# Edits to a nanobody modelled against a phage VRR-NUC domain protein

## Starting design

The starting design was a 121-residue nanobody (VHH) positioned against a helix and neighbouring strand of a VRR-NUC domain containing protein from an uncultured Caudovirales phage. All structures and binding outcomes were computed, with no experimental measurements behind them. Residues were numbered sequentially along each chain, without an antibody numbering scheme.

Target: MLESSFATQIEHLLDLFGWRWCHYQPAIRQSGTWATPLKGSRGLPDYTATRDGRLVFAEIKGDNGRLSRDQKDWLDLLENTAAEVYVWYPYDLERVKETLR

Starting design: QVQLVESGGGSVQAGGSLRLSCAASGVTLSTYRVGWFRQAPGKQREFVAAISSYDDRIYYADSVKGRFTITRDNAKNTMYLQMDSLKPEDTAVYYCNARNYDPGYGQGKYWGQGTQVTVSS

The two are predicted to dock like this:
């Protein structure tokens, strides 16, 4: 499964279970290049979501996706907090439903 | 089945030292991010120290930097927390933790049962 198809399923679940969520996406810059409109350290998890005092950071991947070094660094640092931190693959979908329900 | 078992907790006077151990079975800690968290009564669990899952980079909470040292012995499948210059505010239940994000190992997140550390003024 492609990451983009999996992202659509995740976003549907977030809406279904009543989360406030954000997913930063690439945008075209005035230079004509595509970039995520963020400054700072690369590799921020794709999703930030909150509900009922819970804070979730989640990285999503397609079936063959791998974490970059920058993504691993963010995950390590976020694990140092009280936030819930996940990496989700398509085979995790049932676990995602349990987590977000 | 995965087990993390803490030991080495106890009571000590302020300024003293303790060494916590966390022995693992059912996982190989060398492929995991390993760490320590603590929880005082009525407070949220807070981060203490960790070793990265892929390059052995070490993290400490600001409140323990220079006083605590986390180490890992992969041959013994055990991690340690050396706690020096202990203060009353270090009083808490200490939990060891192991976390893995790699697809080949699944996404395991495991906790020990906790060990009490009490620091008297």
């Amino acid at each position: 499964m492609l990451e983009s198809s999996f992202a659509t399923q995740i976003e549907h679940l977030l809406d279904l279970f009543g989360w406030r969520w954000c997913h930063y996406q690439p945008a075209i810059r005035q230079s004509g290049t595509w970039a995520t409109p963020l400054k700072g350290s690369r590799g921020l998890p794709d999703y930030t979501a909150t509900r009922d005092g819970r804070l979730v950071f989640a990285e999503i991947k397609g079936d063959n996706g791998r974490l970059s070094r920058d993504q691993k660094d963010w995950l390590d640092l976020l694990e140092n907090t009280a936030a819930e931190v996940y990496v989700w693959y398509p085979y995790d979908l049932e676990r995602v439903k349990e987590t977000l329900r | 089945q995965v087990q993390l078992v803490e030991s080495g907790g106890g009571s000590v006077q302020a300024g003293g030292s303790l060494r916590l151990s966390c022995a693992a079975s059912g996982v190989t800690l060398s492929t995991y991010r390993v760490g320590w968290f603590r929880q005082a009564p009525g407070k949220q669990r807070e981060f203490v120290a960790a070793i990265s899952s892929y390059d052995d980079r070490i993290y400490y909470a600001d409140s323990v930097k220079g006083r605590f040292t986390i180490t890992r012995d992969n041959a013994k499948n055990t991690m340690y927390l050396q706690m020096d210059s202990l203060k009353p505010e270090d009083t808490a239940v200490y939990y060891c933790n192991a976390r893995n994000y790699d697809p080949g190992y699944g996404q395991g997140k495991y906790w020990g049962q906790g060990t009490q550390v009490t620091v008297s003024s």

In CDR1, Arg33 formed a salt bridge with target Asp76 and reached Glu79 and Asn80. In CDR2, Ser52 and Tyr54 hydrogen-bonded to target Asp76 and Asp73, respectively. In CDR3, Arg99, Tyr101 and Lys109 converged on target Glu79, while Pro103 and Gln107 lay along the strand. This design served as the first lead.

## p.Ser52Val, p.Tyr54Glu, p.Tyr101Arg and p.Pro103Lys

Given these edits, the nanobody was predicted to bind worse. Val52 could not retain the hydrogen bond to target Asp76, Glu54 lost those to Asp73, and Lys103 only grazed Tyr89. The binder shifted, and Arg101 paired with target Asp73 and Asp76, close to the like-charged Arg69. These salt bridges apparently did not make up for the lost bonds and the tyrosine's packing against target Leu75, Val85 and Val87.

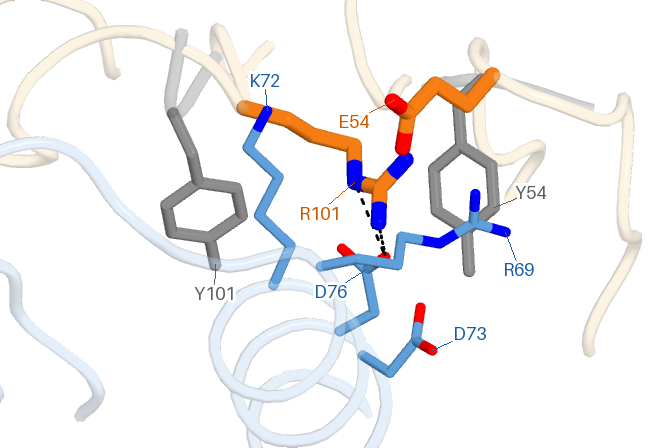
p.Tyr101Arg and p.Tyr54Glu near target Arg69, Lys72, Asp73 and Asp76, with the old binder overlaid on the new pose (old side chains gray, new orange, target blue). Here and below, any dashes link polar atoms that lie close in one sampled model; the text goes by what most predictions agree on, which may be fewer bonds.

## p.Tyr101Ile and p.Lys109His

Predicted engagement of the target by this candidate waned. Ile101 kept hydrophobic contact with target Leu75 and Val87 but had no hydroxyl for Glu79, and His109 lost the lysine's salt bridge to that same residue. Removing both polar partners of Glu79 plausibly explained the decline.

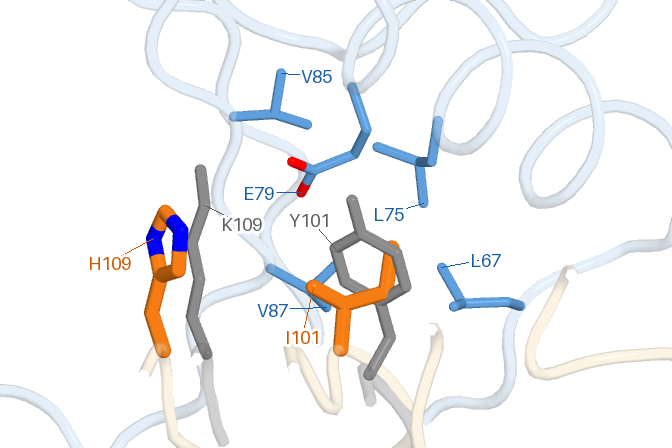
p.Tyr101Ile and p.Lys109His with target Leu75, Glu79, Val85 and Val87.

## p.Pro103Arg and p.Gly106Arg

Once these CDR3 edits were in the sequence, predicted affinity was higher. Arg103 retained contact with target Tyr89 and extended to Tyr91 and the Asp63 backbone, whereas position 106 made no lasting contact before or after. The longer reach at 103 offered an explanation, although the edits were not tested separately. Both were carried forward.

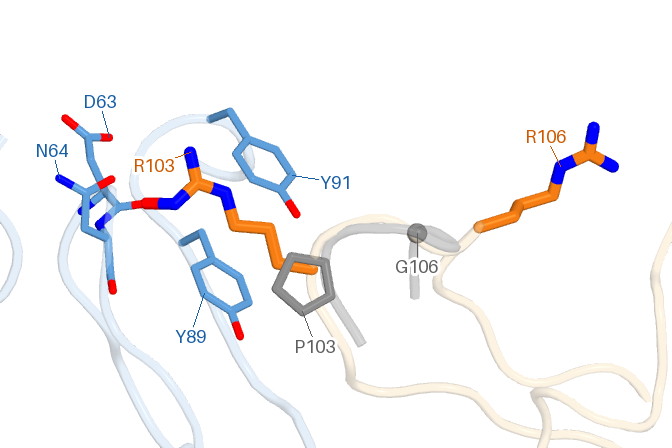
p.Pro103Arg and p.Gly106Arg with target Asp63, Tyr89 and Tyr91.

## p.Tyr54Leu and p.Tyr101Glu

Against the current lead, this candidate lost heavily on predicted binding. Leu54 still lay against the target helix but gave up the hydrogen bond to Asp73. Glu101 lost the hydrophobic contacts and the bond to target Glu79, and placed a negative charge near Asp76, where repulsion was likely.

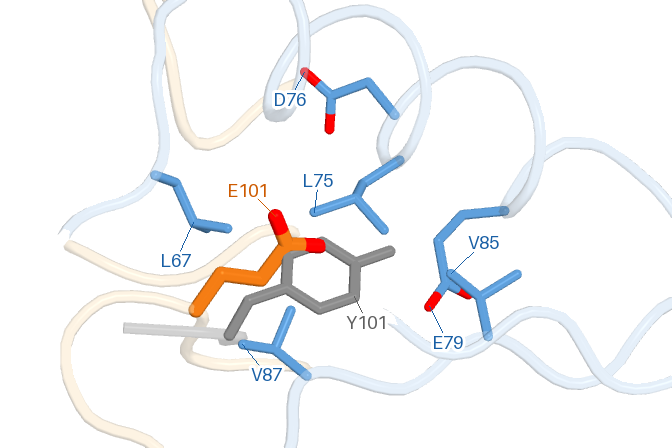
p.Tyr101Glu with target Leu75, Asp76, Glu79, Val85 and Val87.

## p.Arg33Thr and p.Arg99Phe

Modelling indicated that these edits greatly weakened the interface. No reliable placement emerged, so new contacts could not be assessed. The arginines had formed salt bridges with target Asp76 and Glu79, and their neutral replacements presumably left this acidic surface poorly complemented.

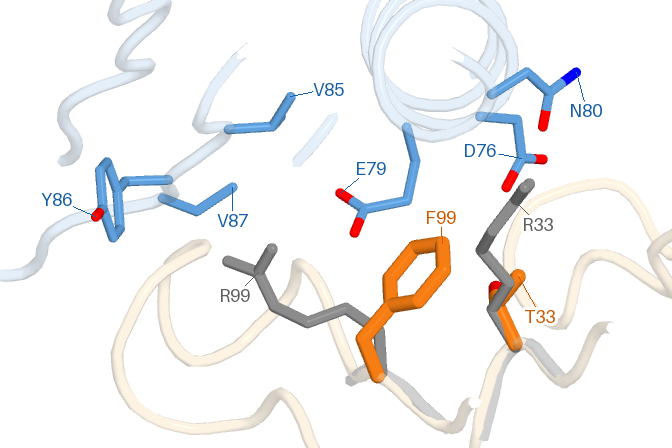
p.Arg99Phe and p.Arg33Thr overlaid on the earlier design's pose, with target Asp76, Glu79, Asn80 and Val85.

## p.Arg33Asn and p.Arg103Trp

With this pair, the nanobody was expected to bind far worse. Its position was again uncertain. Asn33 lacked the charge and length with which arginine had engaged target Asp76 and Asn80, while Trp103 replaced a flexible side chain beside Tyr89 and Tyr91 with a rigid one. The recurrence cast suspicion on the loss of Arg33 without isolating it.

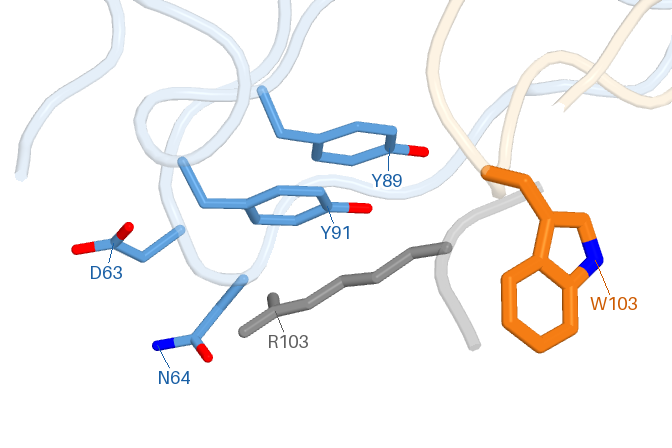
p.Arg103Trp overlaid on the earlier design's pose, with target Asp63, Tyr89 and Tyr91.

## p.Arg57Tyr and p.Lys109Phe

Computed engagement by this candidate fell sharply. Tyr57 removed a like charge near target Arg69 but made no stable contact. Phe109 merely brushed target Glu79, where lysine had formed a salt bridge. That loss, along with CDR3 contacts lost at target Val85, Tyr89 and Tyr91, may have outweighed any relief of repulsion.

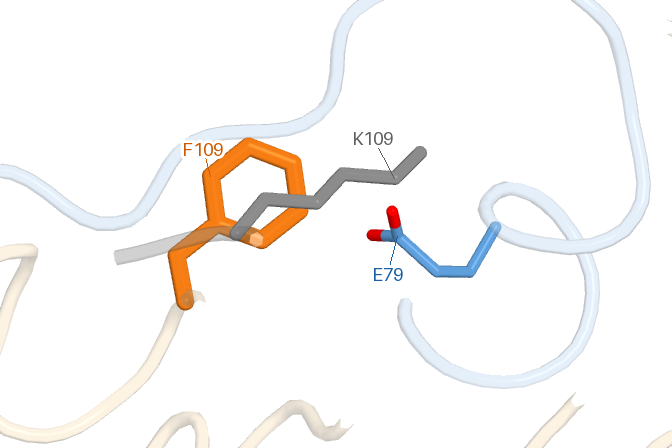
p.Lys109Phe beside target Glu79.

## p.Tyr59Met and p.Tyr101Gly

With these edits in place, predicted affinity was much lower. Tyr59 had rested against target Asp76 and Leu77, whereas Met59 made only glancing contacts. Gly101 had no side chain to cover target Leu75, Val85 and Val87 or to bond with Glu79. A new salt bridge from binder Arg57 to target Asp76 apparently could not offset losing both rings.

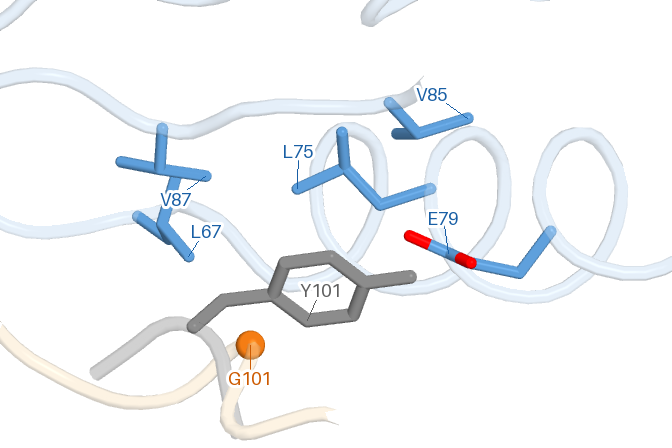
p.Tyr101Gly with target Leu75, Glu79, Val85 and Val87.

## p.Ser52Gly, p.Tyr59Glu, p.Asp102Phe and p.Gln107Ile

This candidate fell far behind the current lead in predicted binding. It could not be placed reliably. Gly52 and Ile107 removed the groups that had hydrogen-bonded to target Asp76 and Tyr91, Glu59 put an acid where tyrosine had met Asp76, and Phe102 replaced an aspartate lightly touching Leu67 and Lys72. Their individual effects remained unresolved.

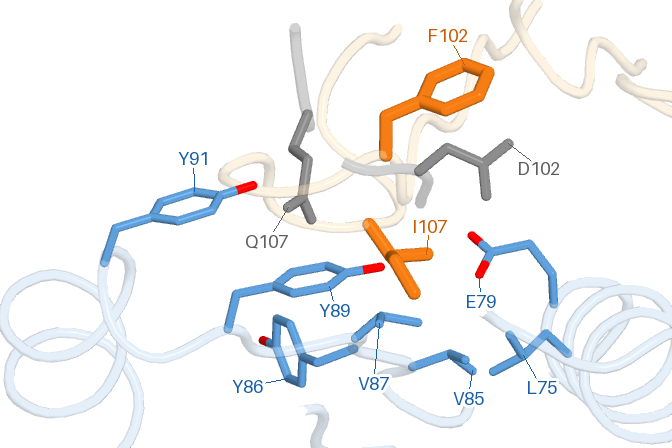
p.Gln107Ile and p.Asp102Phe overlaid on the earlier design's pose, with target Leu75, Val87, Tyr89 and Tyr91.

## p.Arg33His and p.Ser52Arg

The modelled interface was much weaker with these edits. His33 hydrogen-bonded to target Asp76 but lost the salt bridge and the reach to Glu79 and Asn80. Arg52 paired with target Asp73, yet the binder moved and Arg99 lost its salt bridge to Glu79. The location of positive charge therefore seemed to matter as well as its presence.

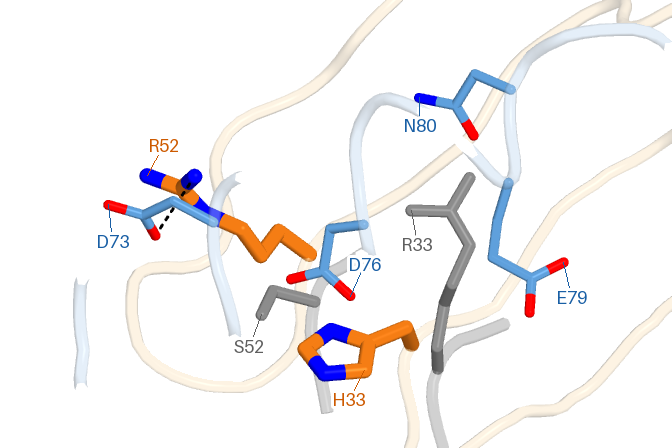
p.Arg33His and p.Ser52Arg with target Asp73, Asp76, Glu79 and Asn80.

## p.Ser53Tyr, p.Tyr105Asp, p.Arg106Ser and p.Gln107Arg

Given these edits, the nanobody was predicted to bind better. Positions 105 and 106 had previously made no persistent contacts. Asp105 now paired backbone to backbone with target Val87, lay against Tyr86 and Trp88, and hydrogen-bonded to Trp88 and Arg95, while Ser106 bonded to Asp92. Arg107 traded a hydrogen bond to target Tyr91 for packing, and Tyr53 grazed Lys72.

The smaller polar residues may have let CDR3 settle along the target strand, compensating for the loss of the salt bridge between binder Lys109 and target Glu79. All four edits entered the current lead.

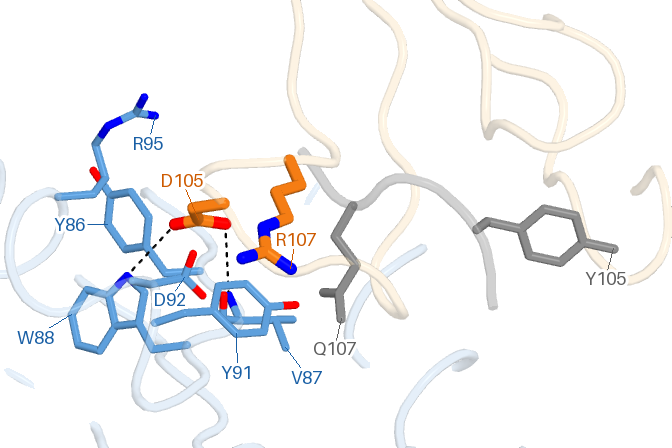
p.Tyr105Asp and p.Gln107Arg with target Tyr86, Val87, Trp88, Tyr91 and Arg95, the old binder overlaid on the new pose.

## p.Ser52Pro, p.Tyr54Lys, p.Tyr101Asn and p.Gly104Leu

Predicted engagement dropped steeply for this candidate. No dependable binding geometry was found. Pro52 could not donate a hydrogen bond to target Asp76, and Lys54 introduced positive charge where tyrosine had contacted Arg69 and Lys72. Asn101 lacked the ring that had covered target Leu75 and Val87, and Leu104 added bulk near Tyr89 and Tyr91. Any of these could have contributed.

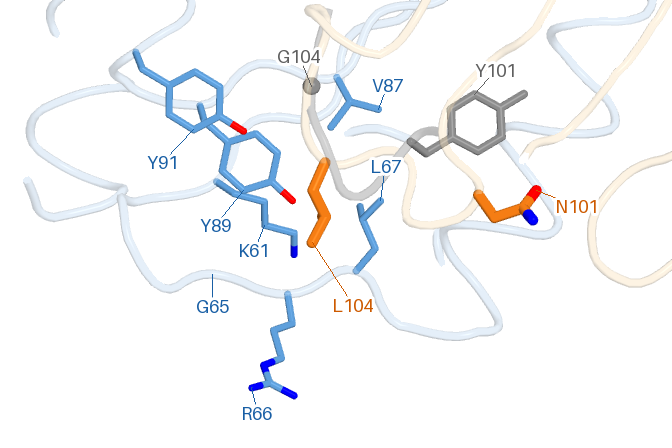
p.Tyr101Asn and p.Gly104Leu overlaid on the earlier design's pose, with target Leu67, Val87, Tyr89 and Tyr91.

## p.Arg99Trp and p.Asp105Phe

Once these edits were introduced, computed affinity was lower. Trp99 spread over target Val85 to Val87 but lost the salt bridge to Glu79, and binder Tyr101 also lost its bond to that glutamate. Phe105 kept the backbone pairing with target Val87 but not the hydrogen bond to Trp88. Aromatic packing appeared insufficient to replace these polar interactions.

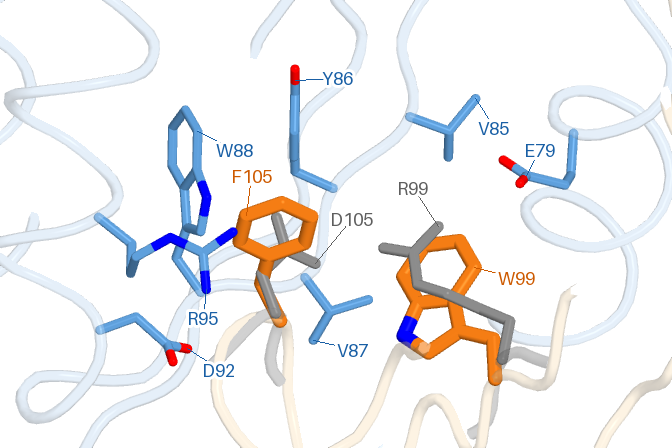
p.Asp105Phe and p.Arg99Trp with target Glu79, Val85, Val87, Trp88 and Arg95.

## p.Tyr54Ser and p.Lys109Asn

Against the current lead, this candidate won on predicted binding. Ser54 left the interface, but neighbouring Tyr53 took over the hydrogen bond to target Asp73 and the contact with Asp76. Binder Asp55 no longer lay near those two acids, which may have eased repulsion. Asn109 only skimmed target Arg95, and the lysine it replaced had already lost its salt bridge. Both edits were retained.

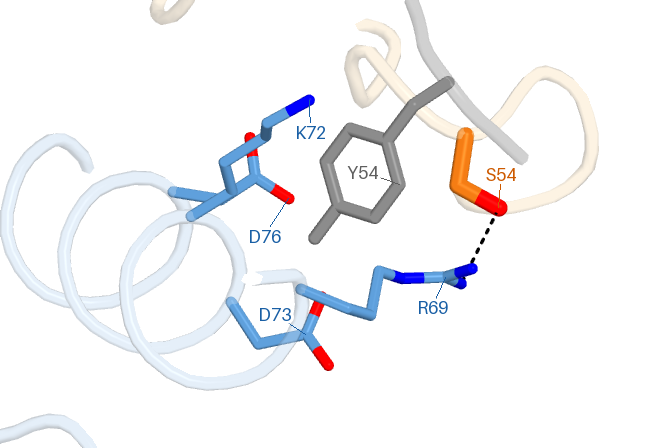
p.Tyr54Ser with target Arg69, Lys72, Asp73 and Asp76.

## p.Tyr53Asn and p.Arg99Phe

Modelling showed a greatly weakened interface for this pair. Tyr53 had hydrogen-bonded to target Arg69 and Asp73 and lain against Lys72 and Asp76, but Asn53 kept none of this. Phe99 touched target Glu79 without the salt bridge or the bond to the Val85 backbone. The binder was displaced, consistent with losing anchors at both ends of the helix.

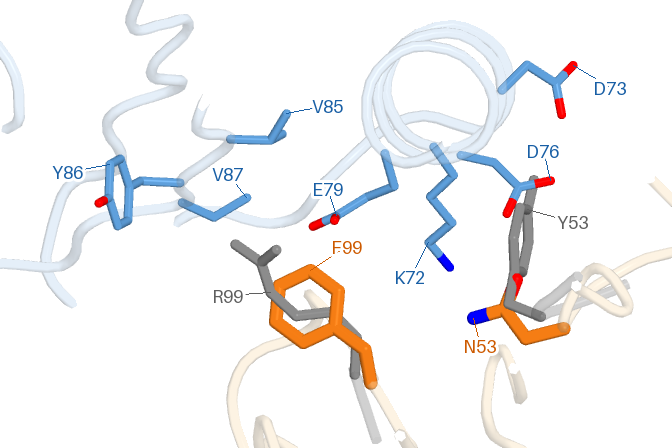
p.Tyr53Asn and p.Arg99Phe with target Lys72, Asp73, Asp76, Glu79 and Val85.

## p.Ser54Leu and p.Arg103Lys

With these edits, the nanobody was expected to bind about the same. Leu54 gained contact with target Arg69, Lys72 and Asp76, while binder Tyr53 lost its hold on Lys72, Asp73 and Asp76, suggesting that the neighbours competed for one surface. Lys103, like the arginine by this stage, only skirted the target. The current lead was kept.

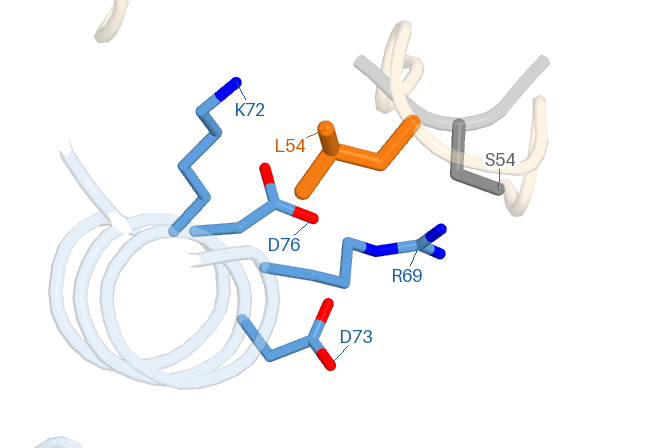
p.Ser54Leu with target Arg69, Lys72, Asp73 and Asp76.

## Final design

The best design arose from the p.Tyr54Ser and p.Lys109Asn candidate. Relative to the start, it also carried p.Ser53Tyr, p.Pro103Arg, p.Tyr105Asp, p.Gly106Ser and p.Gln107Arg. It was predicted to bind far better than the starting design, with a confidently modelled interface.

Final design: QVQLVESGGGSVQAGGSLRLSCAASGVTLSTYRVGWFRQAPGKQREFVAAISYSDDRIYYADSVKGRFTITRDNAKNTMYLQMDSLKPEDTAVYYCNARNYDRGDSRGNYWGQGTQVTVSS

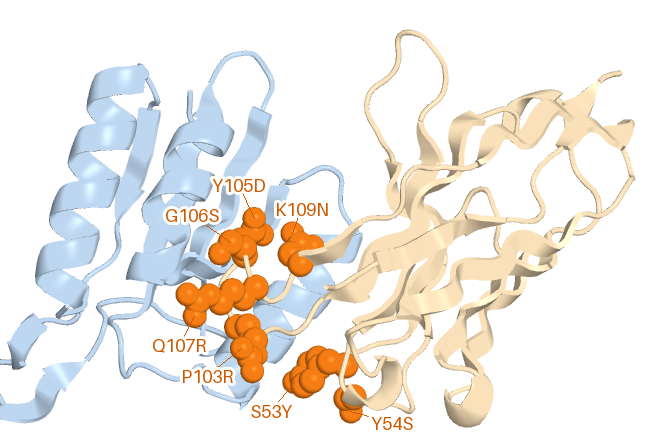
The whole final complex, with the target pale blue, the binder pale orange and side chains differing from the start as orange spheres.

## What the predictions favored

Because edits always came in groups, preferences at single positions were inferences. On the target helix, the predictions favored long, positive side chains at binder positions 33 and 99, paired with Asp76 and Glu79. They also favored Tyr101, whose ring covered target Leu75 while its hydroxyl bonded to Glu79. In CDR2, Ser52 and Tyr59 supplied hydroxyls for target Asp76, and a tyrosine at 53 engaged Arg69 and Asp73. With that tyrosine present, a small residue sufficed at 54.

Along the target strand and following helix, the predictions favored a compact, polar CDR3 segment. Gly104 bonded to target Tyr91 through its backbone, Asp105 paired with the Val87 backbone and formed a salt bridge with Arg95, and Ser106 bonded to Asp92. Nearby, binder Asp102 complemented target Lys72, and Arg107 rested against Tyr91.

The changes to avoid were replacements of Arg33, Ser52, Tyr59, Arg99 or Tyr101, all of which occurred only in candidates with weaker predicted binding. Acidic side chains facing target Asp76, and aromatic residues in place of salt bridges to Glu79, were likewise disfavored.